Researcher: The binder covers a mix of aromatic, aliphatic and charged side chains on the strands, loops and helical surface of ribosomal protein S18-alanine N-acetyltransferase from Bacillota.

The target is: MEPELIVRPLGEEDVDAAATIETLCFTDPWSRDSLYRDITDNPAALYLGAYVEGKMIGFGGVWCVLDESFISTICIVPSARRMGAGSFLLESLMHAARAMGARDMTLEVRVSNAVAQRMYQNHGFTSVGLRKKYYSDNGEDAYIMWCRLEDCPREENPV

The starting minibinder, of 88 residues, is: QSEREKILEEFKKRLEEAEKKYKNSGKYDHRIENFLDKAEYYINKLEEELEARKNGEASLSEEELEKLIEQIFIMLEFIFGLIEELLQ

Computed backbone of the complex, before any changes:
């Protein structure tokens, strides 16, 4: 049997696991305290975790401002990237943003990250601009991508 | 100068301070960079709305404008928190 992938909201008890995921995904991870504040104390944001057999393999967050939203972070540990976990987590964040009242979602992505760009394009994001030297670590450009959430597939039909 | 214009000027000053602190850190965090860009974007939207209101061309309701102001404040507080942790 294939293990089931589950996505659910993060709470205070998930901060340790999220901090561990940070160290696996980033060279300069956020502190546990910073993650705690955004996961538990930020009314503009919602964080979701991706789990396989009870173990967190990724997480992401979305901020909503008026009727717009943006992805604050999204990551999946390398060992789990072939399971479609990134797509499922992204879809879950988009549905959550829509439920919070957002009509649009935007993000920035490195021009070198073709895998993430394809995933976003497959979910209705399109490039609307380019920011030259957006990332300060190596001077890499970013695509600014945008989608209209109301064009995403809706949940099950009402009874 | 209206009270909201004073708030806008304060947001601009805080964003400039945050950008300077982050740049001076010599460290990289793409998420902090994204939040700084988002804060600039929404501060610019606030500025555009306040200018439009001077000309009788409001595009946001009073409730939406107050919510935008609140959300910019929350975002700036969050950014300063992230930068403070980065500097430790």
């Amino acid at each position: 049997m294939e293990p089931e992938l589950i996505v659910r909201p993060l709470g205070e008890e998930d901060v340790d696991a999220a901090a561990t995921i940070e160290t696996l995904c980033f060279t300069d991870p956020w502190s546990r305290d910073s993650l705690y504040r955004d996961i538990t104390d930020n009314p503009a944001a919602l964080y979701l975790g991706a789990y396989v057999e009870g173990k967190m393999i990724g997480f992401g967050g979305v901020w909503c401002v008026l009727d717009e939203s943006f992805i604050s972070t999204i990551c999946i540990v390398p060992s789990a990237r072939r399971m479609g976990a990134g797509s499922f987590l992204l879809e879950s964040l988009m549905h959550a943003a829509r439920a919070m009242g957002a009509r649009d979602m935007t993000l920035e992505v490195r021009v070198s990250n073709a895998v993430a760009q394809r995933m976003y394009q497959n979910h209705g994001f399109t490039s609307v601009g380019l920011r030259k030297k957006y990332y300060s670590d190596n001077g890499e450009d970013a695509y600014i991508m945008w989608c209209r959430l109301e064009d995403c597939p809706r949940e099950e039909n009402p009874v | 100068q209206s009270e909201r214009e004073k708030i806008l000027e304060e947001f601009k000053k805080r964003l400039e301070e945050a950008e300077k602190k982050y740049k001076n850190s010599g460290k990289y965090d793409h998420r902090i960079e994204n939040f700084l860009d988002k804060a600039e974007y929404y501060i610019n939207k606030l500025e555009e709305e306040l200018e439009a209101r001077k000309n009788g061309e409001a595009s946001l309701s009073e409730e939406e404008l107050e919510k935008l102001i609140e959300q910019i404040f929350i975002m700036l507080e969050f950014i300063f928190g992230l930068i403070e942790e980065l500097l430790q």

Modeller: All structures and outcomes here are computed predictions, untested by experiment. Each step changes the parent, the best binder so far.

Researcher: Binder K38 rests against target F70 and forms a salt bridge with target E108. Does K38->W raise binding?

Modeller: It doesn't; predicted binding is flat, so the parent stays. Tryptophan keeps the F70 contact without the salt bridge. A new hydrogen bond from binder N34 to E108 may compensate.

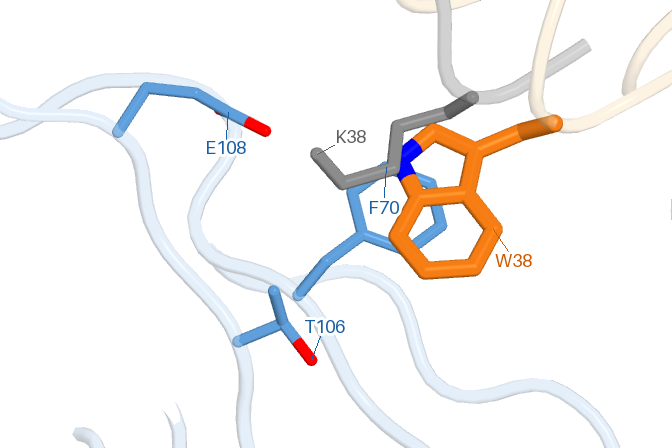
K38->W beside target F70, T106 and E108, with the old side chain gray, the new one orange and target residues blue. Each close-up shows one of several predicted models, with close polar atoms joined by dashes; some don't hold up in repeat predictions, and the text doesn't count them.

Researcher: Binder D29 has no steady partner, while M75 touches target W63 and F70. How would you classify D29->W with M75->W?

Modeller: Neutral for predicted affinity, and neither is kept. Binder W29 reaches target W30 and the D28 backbone, and W75 adds target V65. Hydrogen bonds lost elsewhere may offset this.

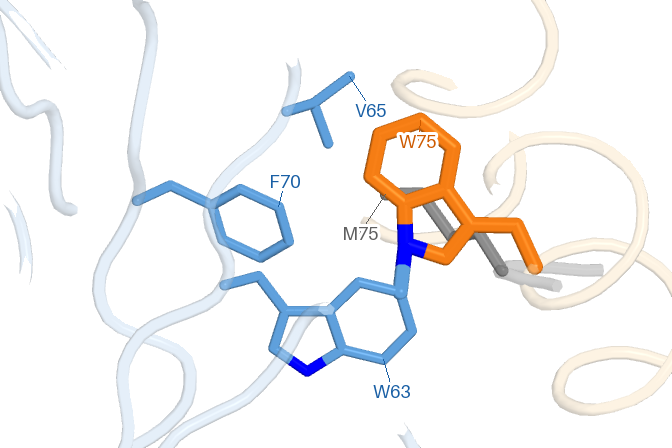
M75->W beside target W63, V65 and F70.

Researcher: Binder F78 lies against target W30, D38 and W63. What does F78->I do to complex formation?

Modeller: It is predicted to leave it about the same, so F78 stays. Of those partners isoleucine keeps only W63, and the contacts don't explain why that costs so little.

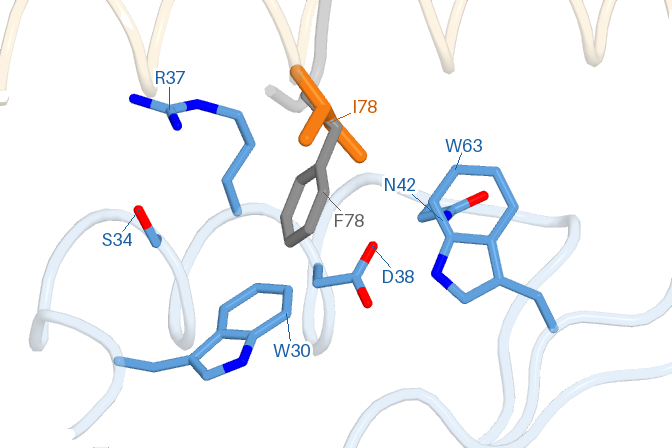
F78->I beside target W30, D38 and W63.

Researcher: Binder Y42 touches target V65 and hydrogen-bonds to target E68. Would Y42->N be a step backward?

Modeller: No, a predicted step forward, giving a new parent. Asparagine keeps V65 without the hydrogen bond, and binder K45 gains a salt bridge to target D67. Perhaps tyrosine fits awkwardly here despite its bond.

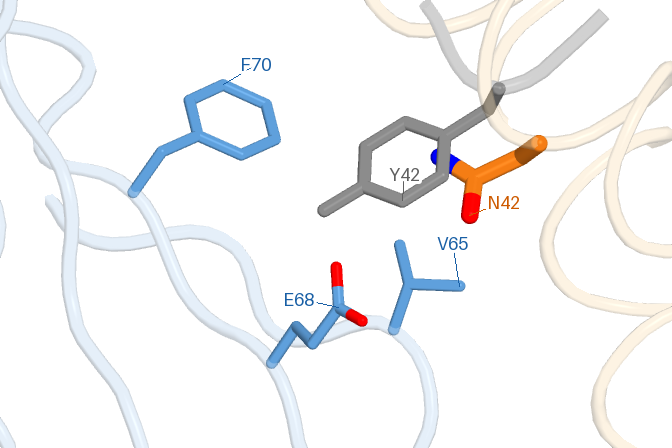
Y42->N beside target V65, E68 and F70.

Researcher: Binder Y41 touches and hydrogen-bonds to target E68, and binder N42 meets target V65. Do Y41->H and N42->F together raise binding?

Modeller: They do in the prediction, and both carry forward. Histidine preserves the E68 contacts, while phenylalanine covers both V65 and E68. A ring without a hydroxyl may fit better, though neither change can take sole credit.

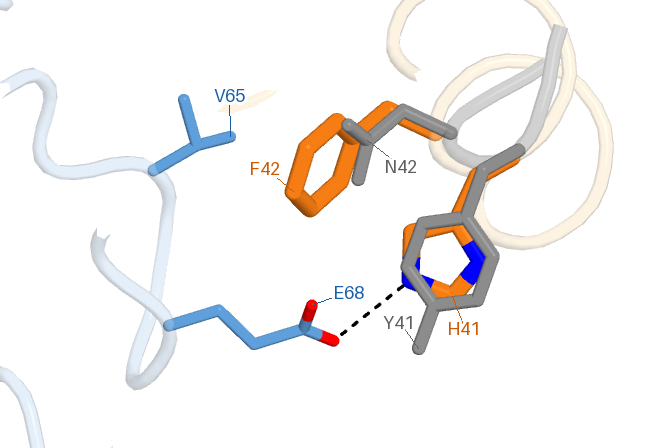
Y41->H and N42->F beside target V65 and E68.

Researcher: Binder Y28 hydrogen-bonds to the target backbone at K133 and Y134 and touches Y134 and S136. Binder F42 covers target V65 and E68. Is Y28->E with F42->D enhancing, neutral or detrimental?

Modeller: Detrimental to predicted affinity, so the parent stands. Glutamate only grazes S136, and aspartate still meets V65 but brings negative charge near E68. Lost backbone bonds and repulsion could both contribute.

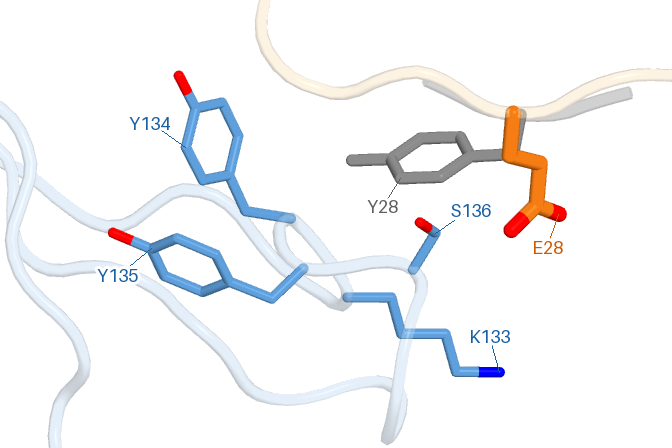
Y28->E beside target K133, Y134 and S136.

Researcher: Binder E64 only brushes target L66. What is the outlook for the complex with E64->D?

Modeller: Its formation is predicted to be unaffected, and the change is dropped. Aspartate also just brushes L66, suggesting a peripheral position.

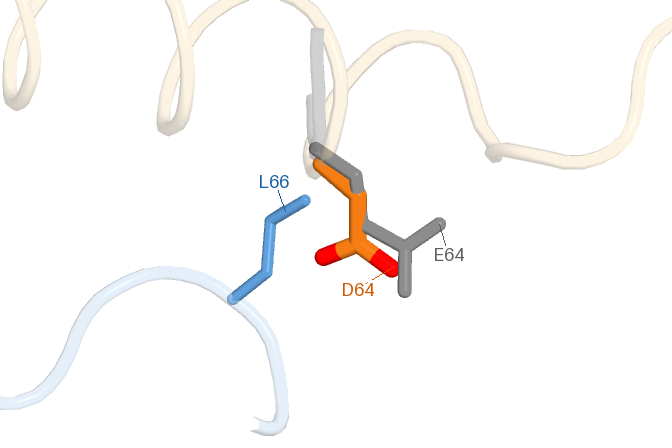
E64->D beside target L66.

Researcher: Binder K38 now touches target F70 and hydrogen-bonds to target T106. Would K38->R be a setback?

Modeller: No, in the prediction it is more like standing still, so lysine stays. Arginine keeps both contacts and adds a salt bridge to target E108. Stripping water from those charges may cancel the benefit.

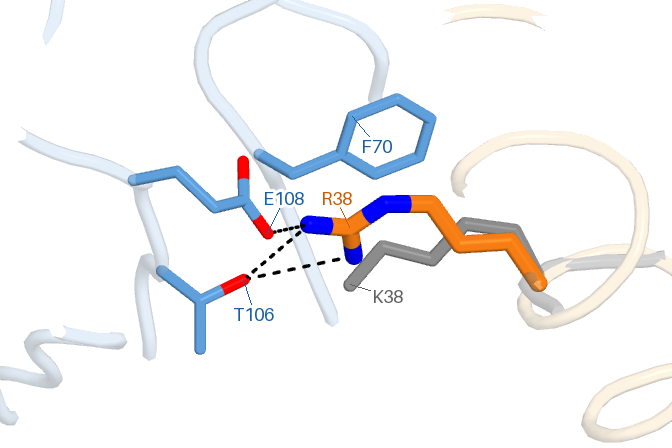
K38->R beside target F70, T106 and E108.

Researcher: Binder N34 hydrogen-bonds to target R131, and F42 sits against target V65 and E68. Does N34->H with F42->Y raise binding?

Modeller: It doesn't; it lowers predicted binding, and the pair is discarded. Histidine trades R131 for target F70 and E108. Tyrosine adds a hydrogen bond to E68, but binder H41 loses its packing there. The hydroxyl may crowd that site, though this step cannot separate the changes.

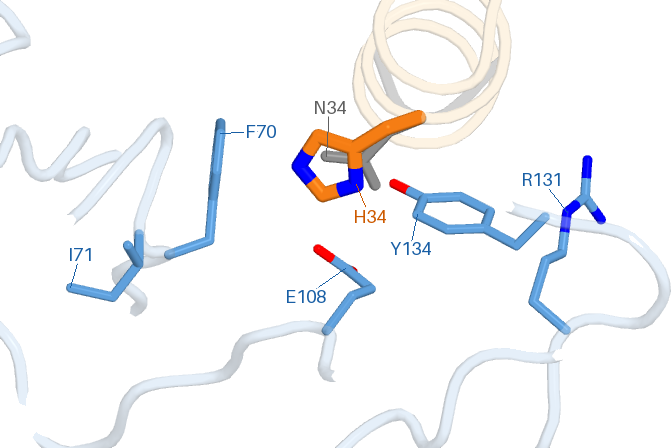
N34->H beside target F70, E108, R131 and Y134.

Researcher: Binder R31 touches target W30 and bonds to the target's P29 backbone. Binder L82 skims target S34 and R37. How do you classify R31->H with L82->Q?

Modeller: Neutral for computed affinity, leaving the parent in place. Both new residues touch W30, and histidine bonds to the backbone of target D28 instead, plausibly an even exchange.

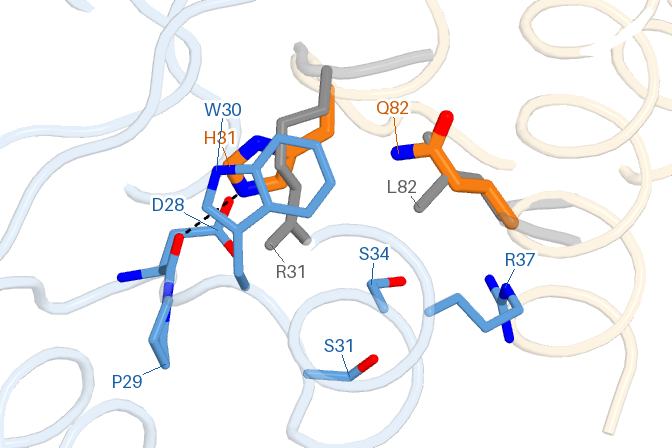
R31->H and L82->Q beside target D28, P29, W30, S34 and R37.

Researcher: Binder Y28 bonds to the backbone of target K133 and Y134, lying against Y134 and S136. What do you predict for Y28->F?

Modeller: Complex formation is predicted to be disfavoured, so tyrosine stays. Phenylalanine rests against K133 and Y134 but cannot make the backbone bonds. Since only the hydroxyl is removed, those bonds probably matter.

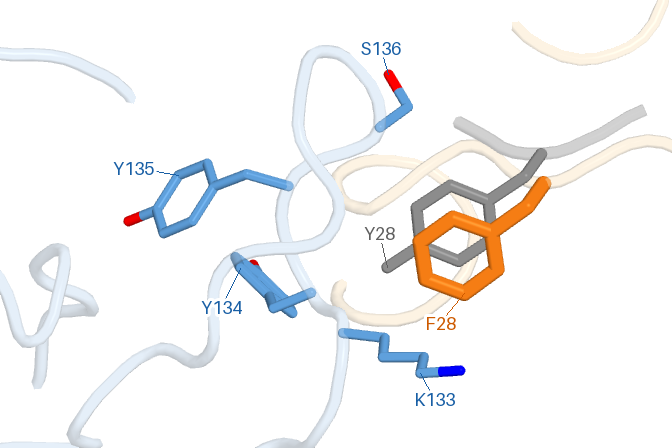
Y28->F beside target K133, Y134 and S136.

Researcher: Binder F42 meets target V65 and E68, and I74 meets target P43 and W63. Would F42->L with I74->F be a step backward?

Modeller: Yes, predicted binding worsens sharply, and neither is kept. Leucine retains only V65 and phenylalanine only P43, while binder E85 loses its salt bridge to target R37. Both new shapes may fit poorly, but their shares of the loss are unknown.

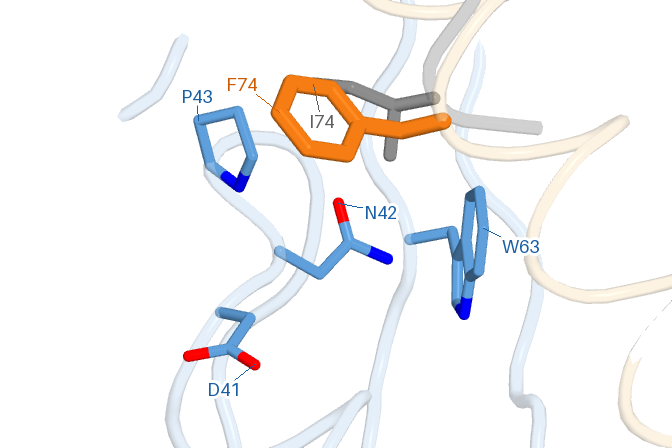
I74->F beside target P43 and W63.

Researcher: Binder K45 forms a salt bridge with target E68. Does K45->L raise binding?

Modeller: It doesn't; modelled binding is flat, and the parent remains. Leucine hardly reaches target L66 and E68, so the bridge probably contributes little, as is common for exposed charge pairs.

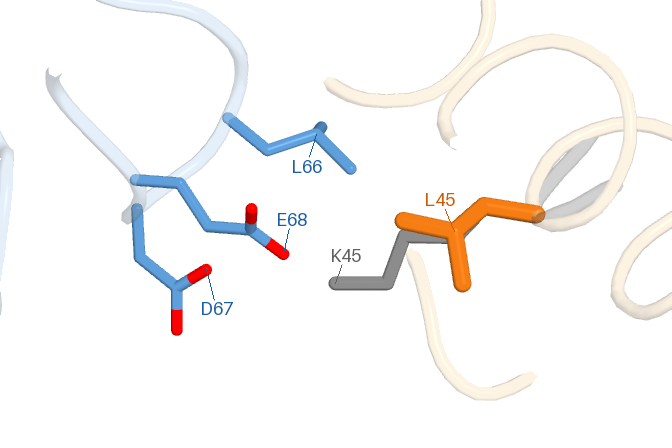
K45->L beside target L66, D67 and E68.

Researcher: Binder N34 bonds to target R131. How would you classify N34->H alone?

Modeller: Neutral for predicted affinity, and it is not adopted. Histidine touches target F70 and Y134 and hydrogen-bonds to target E108, apparently a fair trade. This points to F42->Y, alone or through the combination, as the cause of the loss when the two are paired.

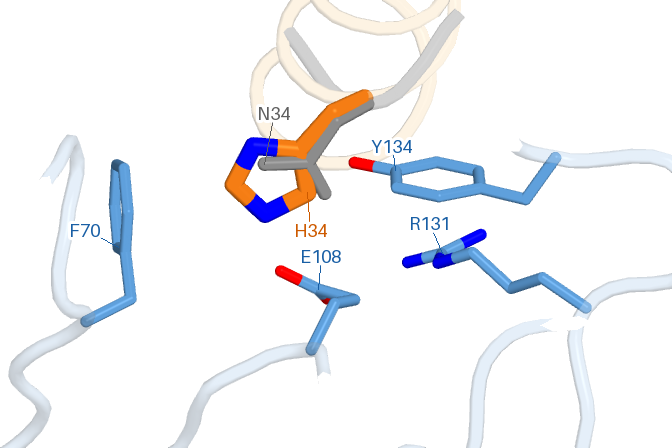
N34->H beside target F70, E108, R131 and Y134.

Researcher: Binder F35 nestles among target W30, W63 and F70. How does F35->Y affect complex formation?

Modeller: It is expected to make little difference, so phenylalanine stays. Tyrosine keeps those partners and hydrogen-bonds to W63, while binder K38 loses its bond to target T106, possibly evening things out.

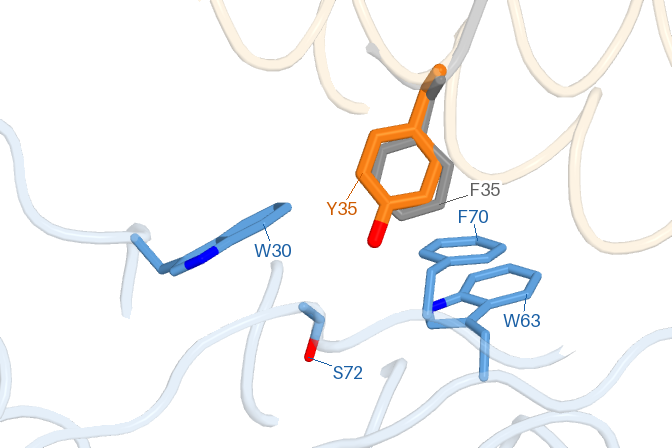
F35->Y beside target W30, W63 and F70.

Researcher: Binder K38 contacts target F70 and T106, and F78 contacts target W30, D38 and W63. Would K38->F with F78->Y set the binder back?

Modeller: Yes, predicted binding is far worse, and the pair is dropped. Binder F38 keeps F70 but loses the T106 bond, Y78 keeps its partners, and binder F35 loses target W30. That bond disappears without penalty in other steps, so disturbed aromatic packing or a poorly accommodated hydroxyl seems likelier. Neither change is isolated.

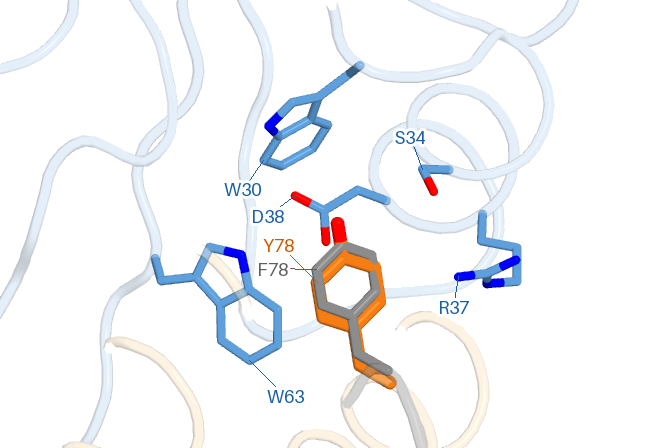
F78->Y beside target W30, D38 and W63.

Researcher: Which design comes out best?

Modeller: The one carrying Y41->H and Y42->F relative to the start. It is predicted to bind better than the starting design, with a confidently modelled interface.

Its sequence is: QSEREKILEEFKKRLEEAEKKYKNSGKYDHRIENFLDKAEHFINKLEEELEARKNGEASLSEEELEKLIEQIFIMLEFIFGLIEELLQ

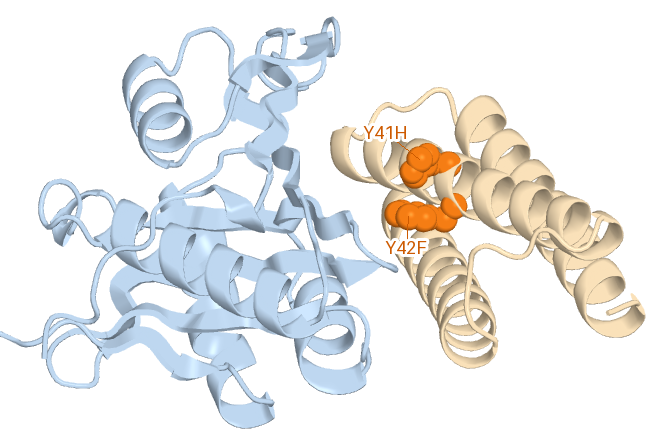
The final complex, with the target pale blue, the binder pale orange and the changed side chains, H41 and F42, as orange spheres.

Researcher: What does this target want from a binder?

Modeller: The predictions favour a hydrophobic centre, with binder F35, I74, M75 and F78 over the patch formed by target W30, W63 and F70. Around it, binder Q71 bonds to the target backbone at C64 and L66, and binder D37 and E85 pair with target R131 and R37, though no step varies these polar anchors.

The clearest preference is tyrosine at binder position 28, whose hydroxyl reaches the backbone of a target loop. Beside target V65 and E68, the favoured combination is histidine at 41 and phenylalanine at 42, where tyrosine appears less suitable. Binder positions 34, 35, 38, 45, 64 and 78 tolerate the single changes tried, without predicted gain.

The predictions argue against removing the hydroxyl at 28, placing acids at both 28 and 42, or combining binder L42 with F74 or F38 with Y78. An extra hydrogen bond or salt bridge is not, by itself, a reason to expect tighter binding.